# A nanobody interface with flagellar protein FliS

The target is the flagellar protein FliS from Uliginosibacterium, or possibly one domain of it. The site is a largely helical surface with an adjoining loop, where hydrophobic side chains lie among polar and charged ones.

Target sequence: MSELENQQADALQISSELARCLIALNVDWSNHTELRKLAREALSYKSEQIGQHLQATDFEAHARLKFYGLVALMFQTMEEGAQEGEHIHGTELWKAVARALWAEKEAAAK

Starting nanobody: EVQLVESGGGVVQPGGSLRLSCAASGFTISRSVLYWYRQAAGIERELIASITMLGDTNYVDSVKGRFTISRDNSENTMYLQMNSLRAEDTGLYYCTALDFNLSPRRGLTISLYWGQGTLVTVSS

Co-folded model of the target and the binder:
Amino acid sequence: MSELENQQADALQISSELARCLIALNVDWSNHTELRKLAREALSYKSEQIGQHLQATDFEAHARLKFYGLVALMFQTMEEGAQEGEHIHGTELWKAVARALWAEKEAAAK
Amino acid sequence: EVQLVESGGGVVQPGGSLRLSCAASGFTISRSVLYWYRQAAGIERELIASITMLGDTNYVDSVKGRFTISRDNSENTMYLQMNSLRAEDTGLYYCTALDFNLSPRRGLTISLYWGQGTLVTVSS
Repeated sequence: MSELENQQADALQISSELARCLIALNVDWSNHTELRKLAREALSYKSEQIGQHLQATDFEAHARLKFYGLVALMFQTMEEGAQEGEHIHGTELWKAVARALWAEKEAAAK
Repeated sequence: EVQLVESGGGVVQPGGSLRLSCAASGFTISRSVLYWYRQAAGIERELIASITMLGDTNYVDSVKGRFTISRDNSENTMYLQMNSLRAEDTGLYYCTALDFNLSPRRGLTISLYWGQGTLVTVSS
């Protein structure tokens, strides 16, 4: 597989995992307001908190940890594609999550 | 087999420096959040430094400006540069990896790996 094909496969798989996380969190990805709230949490999440959440037996806490990791993987995948001159993206759900993330980044910059 | 192996610990005088290494095998660190913990005798293990997949770092106040965490994904290794060491820095230092494994069959799995620790003693 070429590197671009591998990156695109990752983006689609990340999109599938995002869908699973949003279902587990009972978040409707068509609801931009709910996505922005979750995006804000992901952008403000500090690495020192991850160990505490990993010990949680709570289903929702585990799904949040997965979501935060997926956001990091999204950024990593997009950065790798951009370094090769490509805009890598996933499904419509990925794009909705990305728009929510971008909106929160812009709001924080003001 | 997954392993994290710390090295670089030893005995050093106050004000001295040490560089700890944490070499990973059985997985690649490129999709891991990496940490250094330390544990002094009779005290709970303390998170002291972390570095994300994207290179963002965080430190506890007691080590800020003195310790620097870094990663080299191509060598599958992370480091802790410790400068201006003090007696209270004495302890067992552990590296940790929170790995985000993305596979077609299993989806996203999260694993936490620990090293066995390397001893740092700061004494005159």

Numbering runs sequentially along each chain and follows no antibody scheme. All structures and binding effects here are computed predictions, not measurements. Each step makes one or more swaps in the baseline, the best binder so far.

## CDR1 and the edge of CDR2

Step 1 is R31->K + D56->N + N58->E + R105->S. Binder R31 forms a salt bridge with target D10, rests on L73 and hydrogen-bonds to Q76. Binder N58 hydrogen-bonds to target E48, while D56 and R105 have no lasting partner. Predicted binding is essentially unchanged, so the baseline stays. K31 keeps only target L73, E58 lies against target K46, and the other two remain free. Opposing effects could be cancelling.

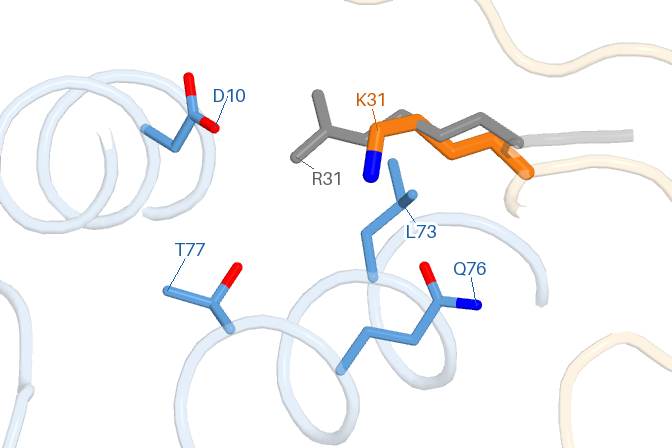
R31->K, with the old side chain in gray, the new one in orange, and target D10, L73, Q76 and T77 in blue. These views use one predicted model apiece and draw its polar contacts as dashes; the text counts only contacts that most of the models share.

Step 2, V33->I, enlarges a CDR1 side chain that sits against target I50. With it in place, modelled binding is about the same, and valine stays. The isoleucine only grazes target S47, while binder M53 gains target L73, apparently an even trade.

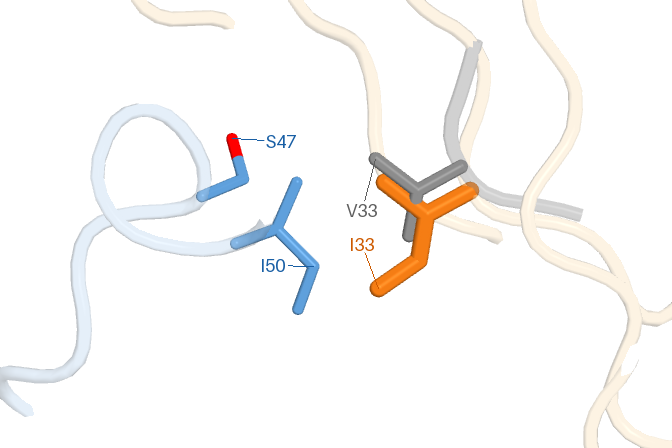
V33->I beside target S47 and I50.

## CDR3 against the helices

Step 3, F100->A, removes a ring lying over target G69. This sharply reduces predicted binding and is dropped. No reliable bound arrangement emerges. Glycine leaves a hollow on a helix surface, and alanine is probably too small to fill it.

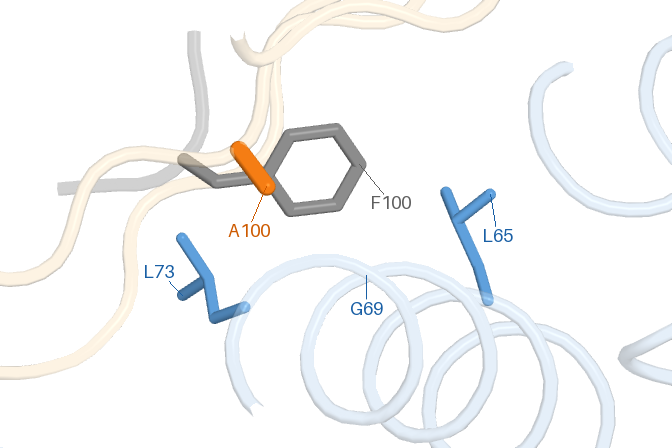
F100->A with target L65, G69 and L73.

Step 4, I110->Q, puts an amide where isoleucine meets target L65 and K66. Relative to the baseline, computed binding deteriorates. Glutamine hardly reaches either residue, though binder N58 picks up target K46. Leucine and the hydrocarbon stem of lysine likely prefer the nonpolar isoleucine, which stays.

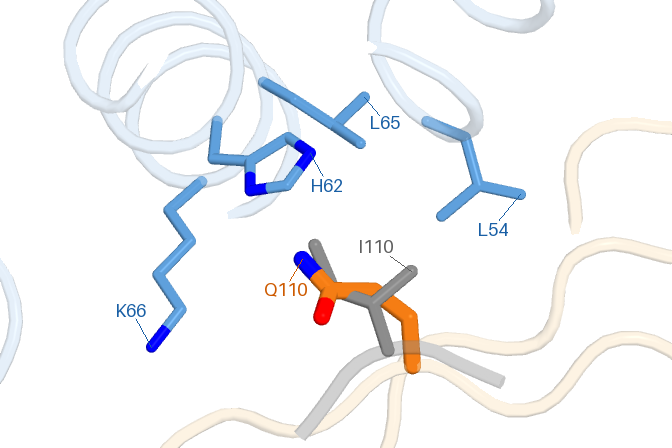
I110->Q among target L54, H62, L65 and K66.

Step 5 is L108->P. The leucine nestles against target E17, K66 and L70, and its backbone hydrogen-bonds to E17. With proline, expected binding is weaker, so leucine stays. P108 holds no stable contact, and the binder shifts, making new packing contacts but losing hydrogen bonds to target Q13, S47 and Q76. Proline's shorter reach and missing backbone NH may both contribute.

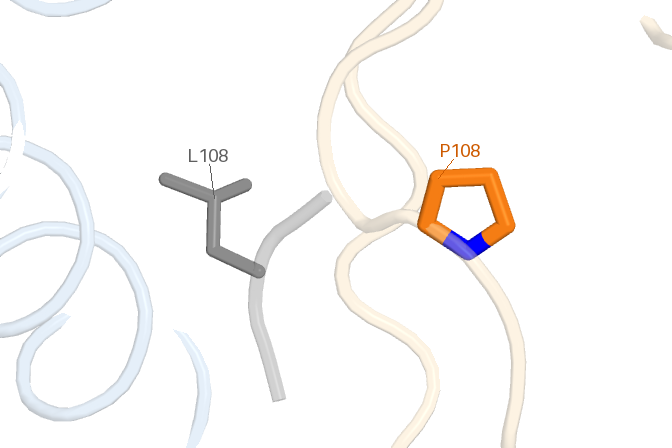
L108->P, with the old binder laid onto the new pose.

## CDR2 and CDR1 along the target loop

Step 6, D56->N, neutralizes a CDR2 residue with no lasting contact. The swap boosts predicted binding and enters the baseline. N56 hydrogen-bonds to the backbone of target L43, and binder T52, M53 and L54 gain target Y45, G69 and L43 respectively. The salt bridge to target D10 and binder I110's contact with target K66 are lost. Asparagine can donate a hydrogen bond to a backbone carbonyl, as aspartate cannot, which plausibly explains the gain. Its companions in step 1 may have masked this.

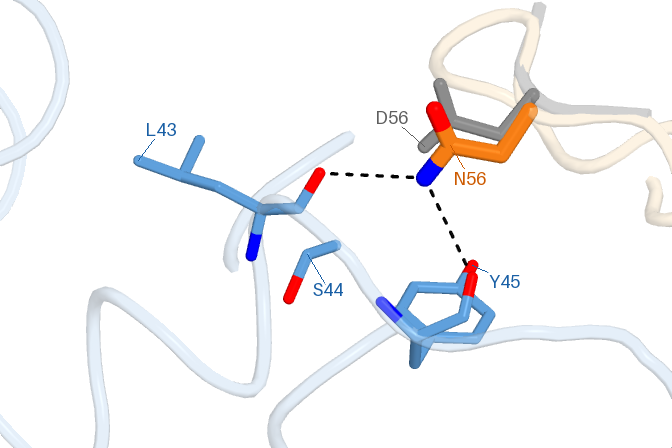
D56->N near target L43, S44 and Y45, with the old binder laid onto the new pose.

Step 7 is L54->Y + N58->Y + S103->T + P104->V. Binder L54 sits against target L43, A72 and F75, N58 skims target K46 to E48, and the other two brush target Q13. Modelled binding deteriorates greatly, and the set is dropped. Y54 keeps target F75 and bonds to the A72 backbone, Y58 meets target E48, and the T103 backbone bonds to target Q13, which V104 grazes. Binder S30 loses target Q76, and M53 loses target G69. The added bulk may unseat these neighbors, but no single swap can be blamed.

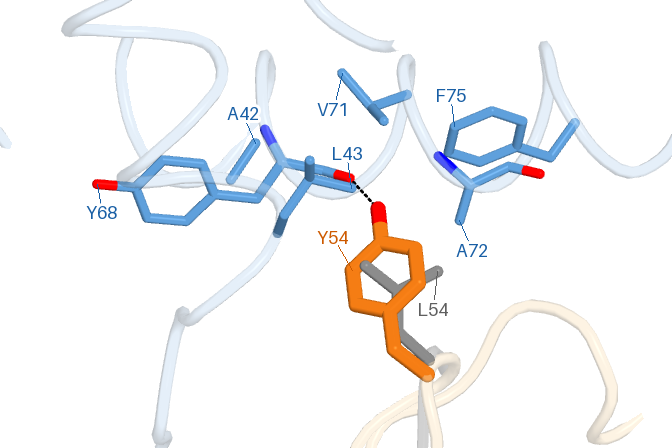
Binder L54->Y with target residues including L43, Y68, A72 and F75.

Step 8, N56->Y, replaces the amide bonded to the target L43 backbone. With tyrosine, predicted binding is far weaker, so asparagine stays. The ring finds no steady partner. Although the contacts lost in step 6 return, packing against target L43, I50 and G69 is reduced, suggesting that the small amide helps seat CDR2.

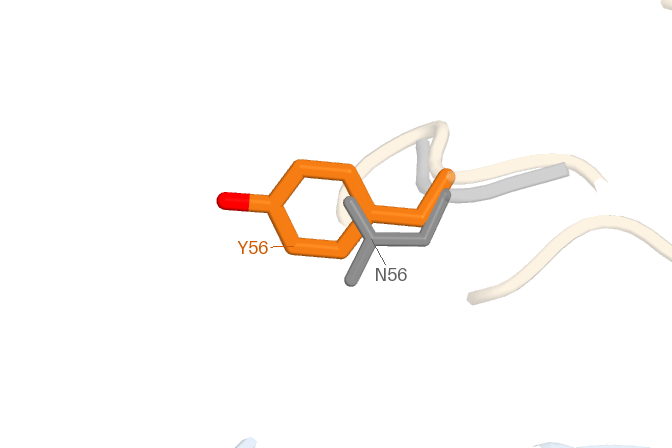
N56->Y, with the old binder superimposed on the new pose.

Step 9 applies V33->I to the baseline carrying N56, where valine still rests on target I50. It greatly boosts computed binding and is kept. I33 only brushes target Y45, S47 and L65. However, binder Y35 and Y37 now both reach target I50, and Y35 gains a hydrogen bond to target S47 as binder S50 loses one. The benefit seems indirect and, given step 2, dependent on N56.

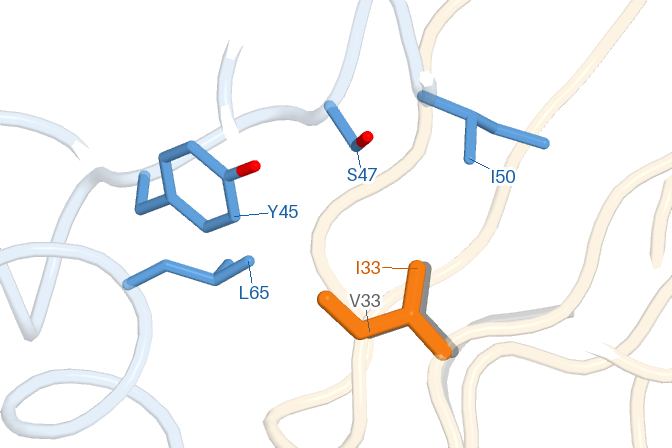
V33->I amid target Y45, S47, I50 and L65.

## CDR1 and CDR3 on the helical face

Step 10 is S30->R + F100->I + G107->Y + L112->Q. The S30 backbone bonds to target Q76, F100 covers target L65 and G69, G107 skims target Q13 and E17, and L112 meets target I50. Predicted binding deteriorates severely, and the baseline stands. The complex is too uncertain to assign contacts. Losing the F100 ring is a plausible cause, as in step 3, but is not isolated here.

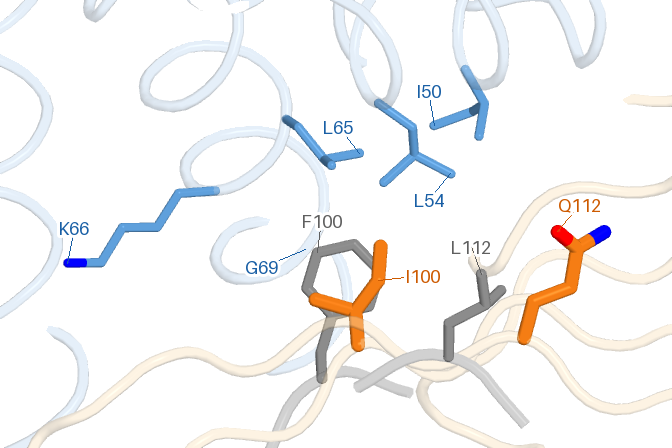
F100->I + L112->Q with target I50, L54, L65, K66 and G69.

Step 11 makes S30->R alone, where the binder backbone bonds to target Q76. With arginine, expected binding is about the same, and the swap is not carried forward. The backbone bond survives, and a salt bridge forms with target E80. The cost of stripping water from both charges may offset their attraction.

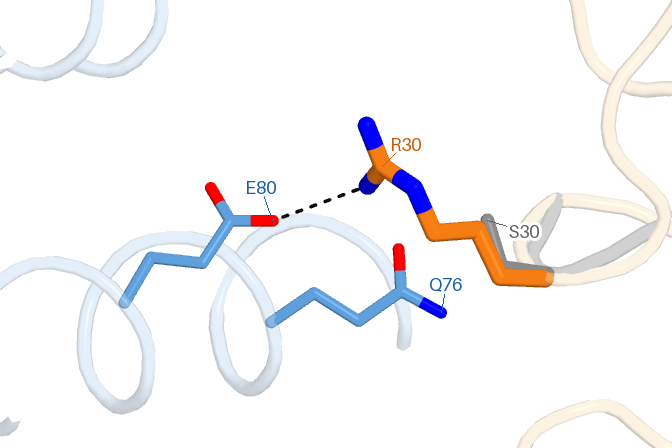
S30->R beside target Q76 and E80.

## CDR2 and the surrounding rim

Step 12, N58->R, replaces a residue in light contact with target K46, S47 and E48. It strongly reduces modelled binding and is dropped. Arginine forms a salt bridge with target E48, but binder Y35 and Y37 leave target I50, and Y35's hydrogen bond moves to the backbone of target S47. The ion pair seems to cost the arrangement gained in step 9.

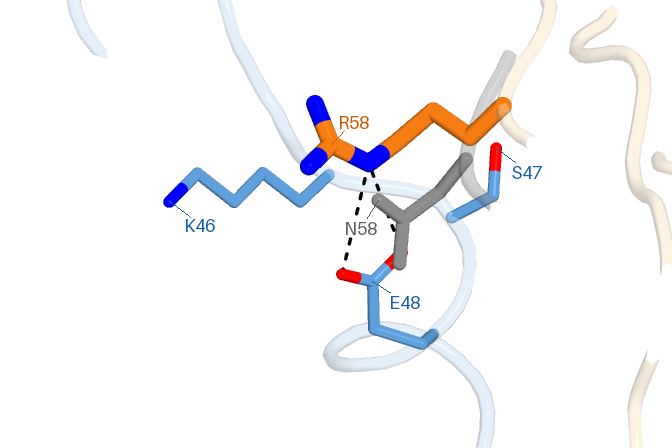
N58->R facing target K46, S47 and E48.

Step 13 is S50->Q + T52->L + L54->M + L112->M. Binder S50 touches target S47 and bonds to its backbone, and T52 meets target Y45. Binder L54 lies on target L43, A72 and F75, and L112 on target I50. Predicted binding deteriorates, so none is kept. Q50 makes only glancing contacts, L52 and M54 reach target Y68, and M112 moves to target L54. Binder Y35 and N56 lose hydrogen bonds to target S47 and Y45, which may outweigh the new packing.

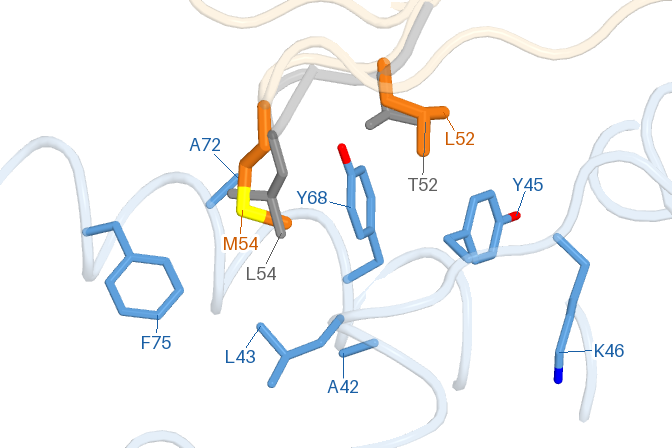
Binder L54->M + T52->L with target residues including L43, Y45, Y68 and F75.

Step 14, S50->K, replaces that same serine against target S47. With lysine, computed binding is far weaker, and serine stays. K50 hydrogen-bonds to target S47 and pairs with E48, but the binder shifts and its Y35 and Y37 lose target I50. Together with step 13, this suggests little room for a long side chain.

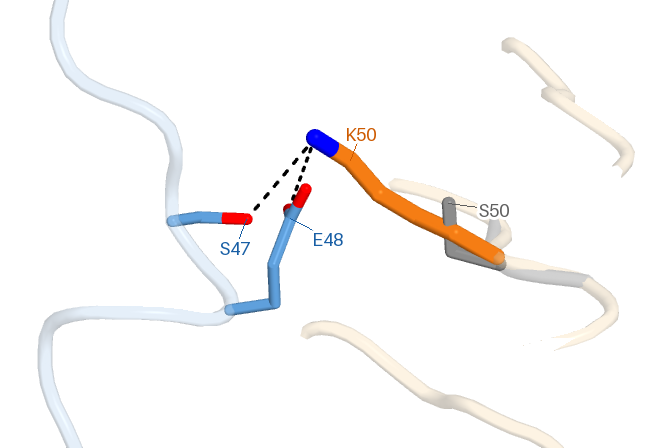
S50->K near target S47 and E48, with the old binder laid onto the new pose.

Step 15, N56->T, changes a residue that now bonds to the backbone of both target L43 and Y45. It cuts predicted binding sharply and is dropped. Threonine holds no stable contact, the bonds around target S47 rearrange, and binder Y37 loses target I50. Its hydroxyl can donate a hydrogen bond but probably lacks the amide's reach and geometry.

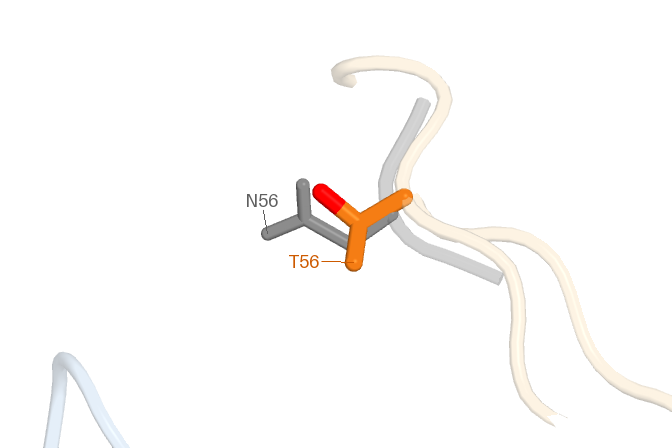
N56->T, with the old binder overlaid on the new pose.

Step 16 is S30->R + R31->K + N58->H + D99->Y. The S30 backbone bonds to target Q76, R31 rests on target L73, N58 skims target K46 to E48, and D99 has no lasting partner. Relative to the baseline, modelled binding improves, and all are kept. R30 retains the bond, leans on target Q76 and forms a salt bridge with E80. K31 keeps target L73, H58 settles against target E48, and Y99 remains free. S30->R alone made little difference, so the other swaps or their combination presumably matter, but the contacts do not settle which.

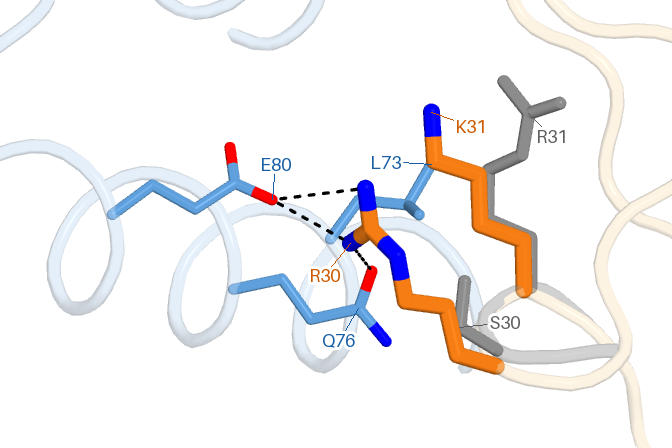
S30->R + R31->K with target L73, Q76 and E80.

## The whole interface

The best design comes from step 16 and carries S30->R + R31->K + V33->I + D56->N + N58->H + D99->Y. It is predicted to bind far better than the start, with a confidently modelled interface.

Final nanobody: EVQLVESGGGVVQPGGSLRLSCAASGFTIRKSILYWYRQAAGIERELIASITMLGNTHYVDSVKGRFTISRDNSENTMYLQMNSLRAEDTGLYYCTALYFNLSPRRGLTISLYWGQGTLVTVSS

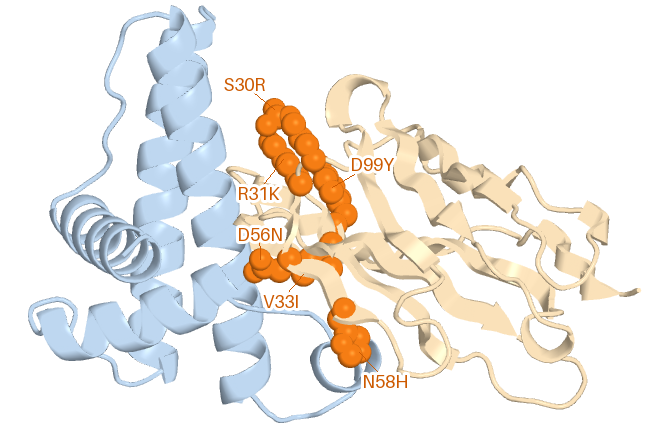
The final complex, with the target in pale blue, the binder in pale orange, and side chains that differ from the start as orange spheres.

Against the helices, the predictions favor a hydrophobic CDR3: a ring at binder position 100 over target G69, leucine at 108, and a nonpolar side chain at 110 against target L65. Binder M53 and L54 extend this packing around target A72, though neither is tested alone.

Along the target loop, they favor precise fit: asparagine at binder position 56 to bond with the target backbone, a small serine at 50, and, once N56 is present, isoleucine at 33. Histidine at 58 is supported only as part of a group.

They disfavor shrinking binder F100, proline at 108, glutamine at 110, and tyrosine or threonine at 56. They also argue against reaching for target E48 with lysine at 50 or arginine at 58, since both salt bridges come with lost packing on target I50.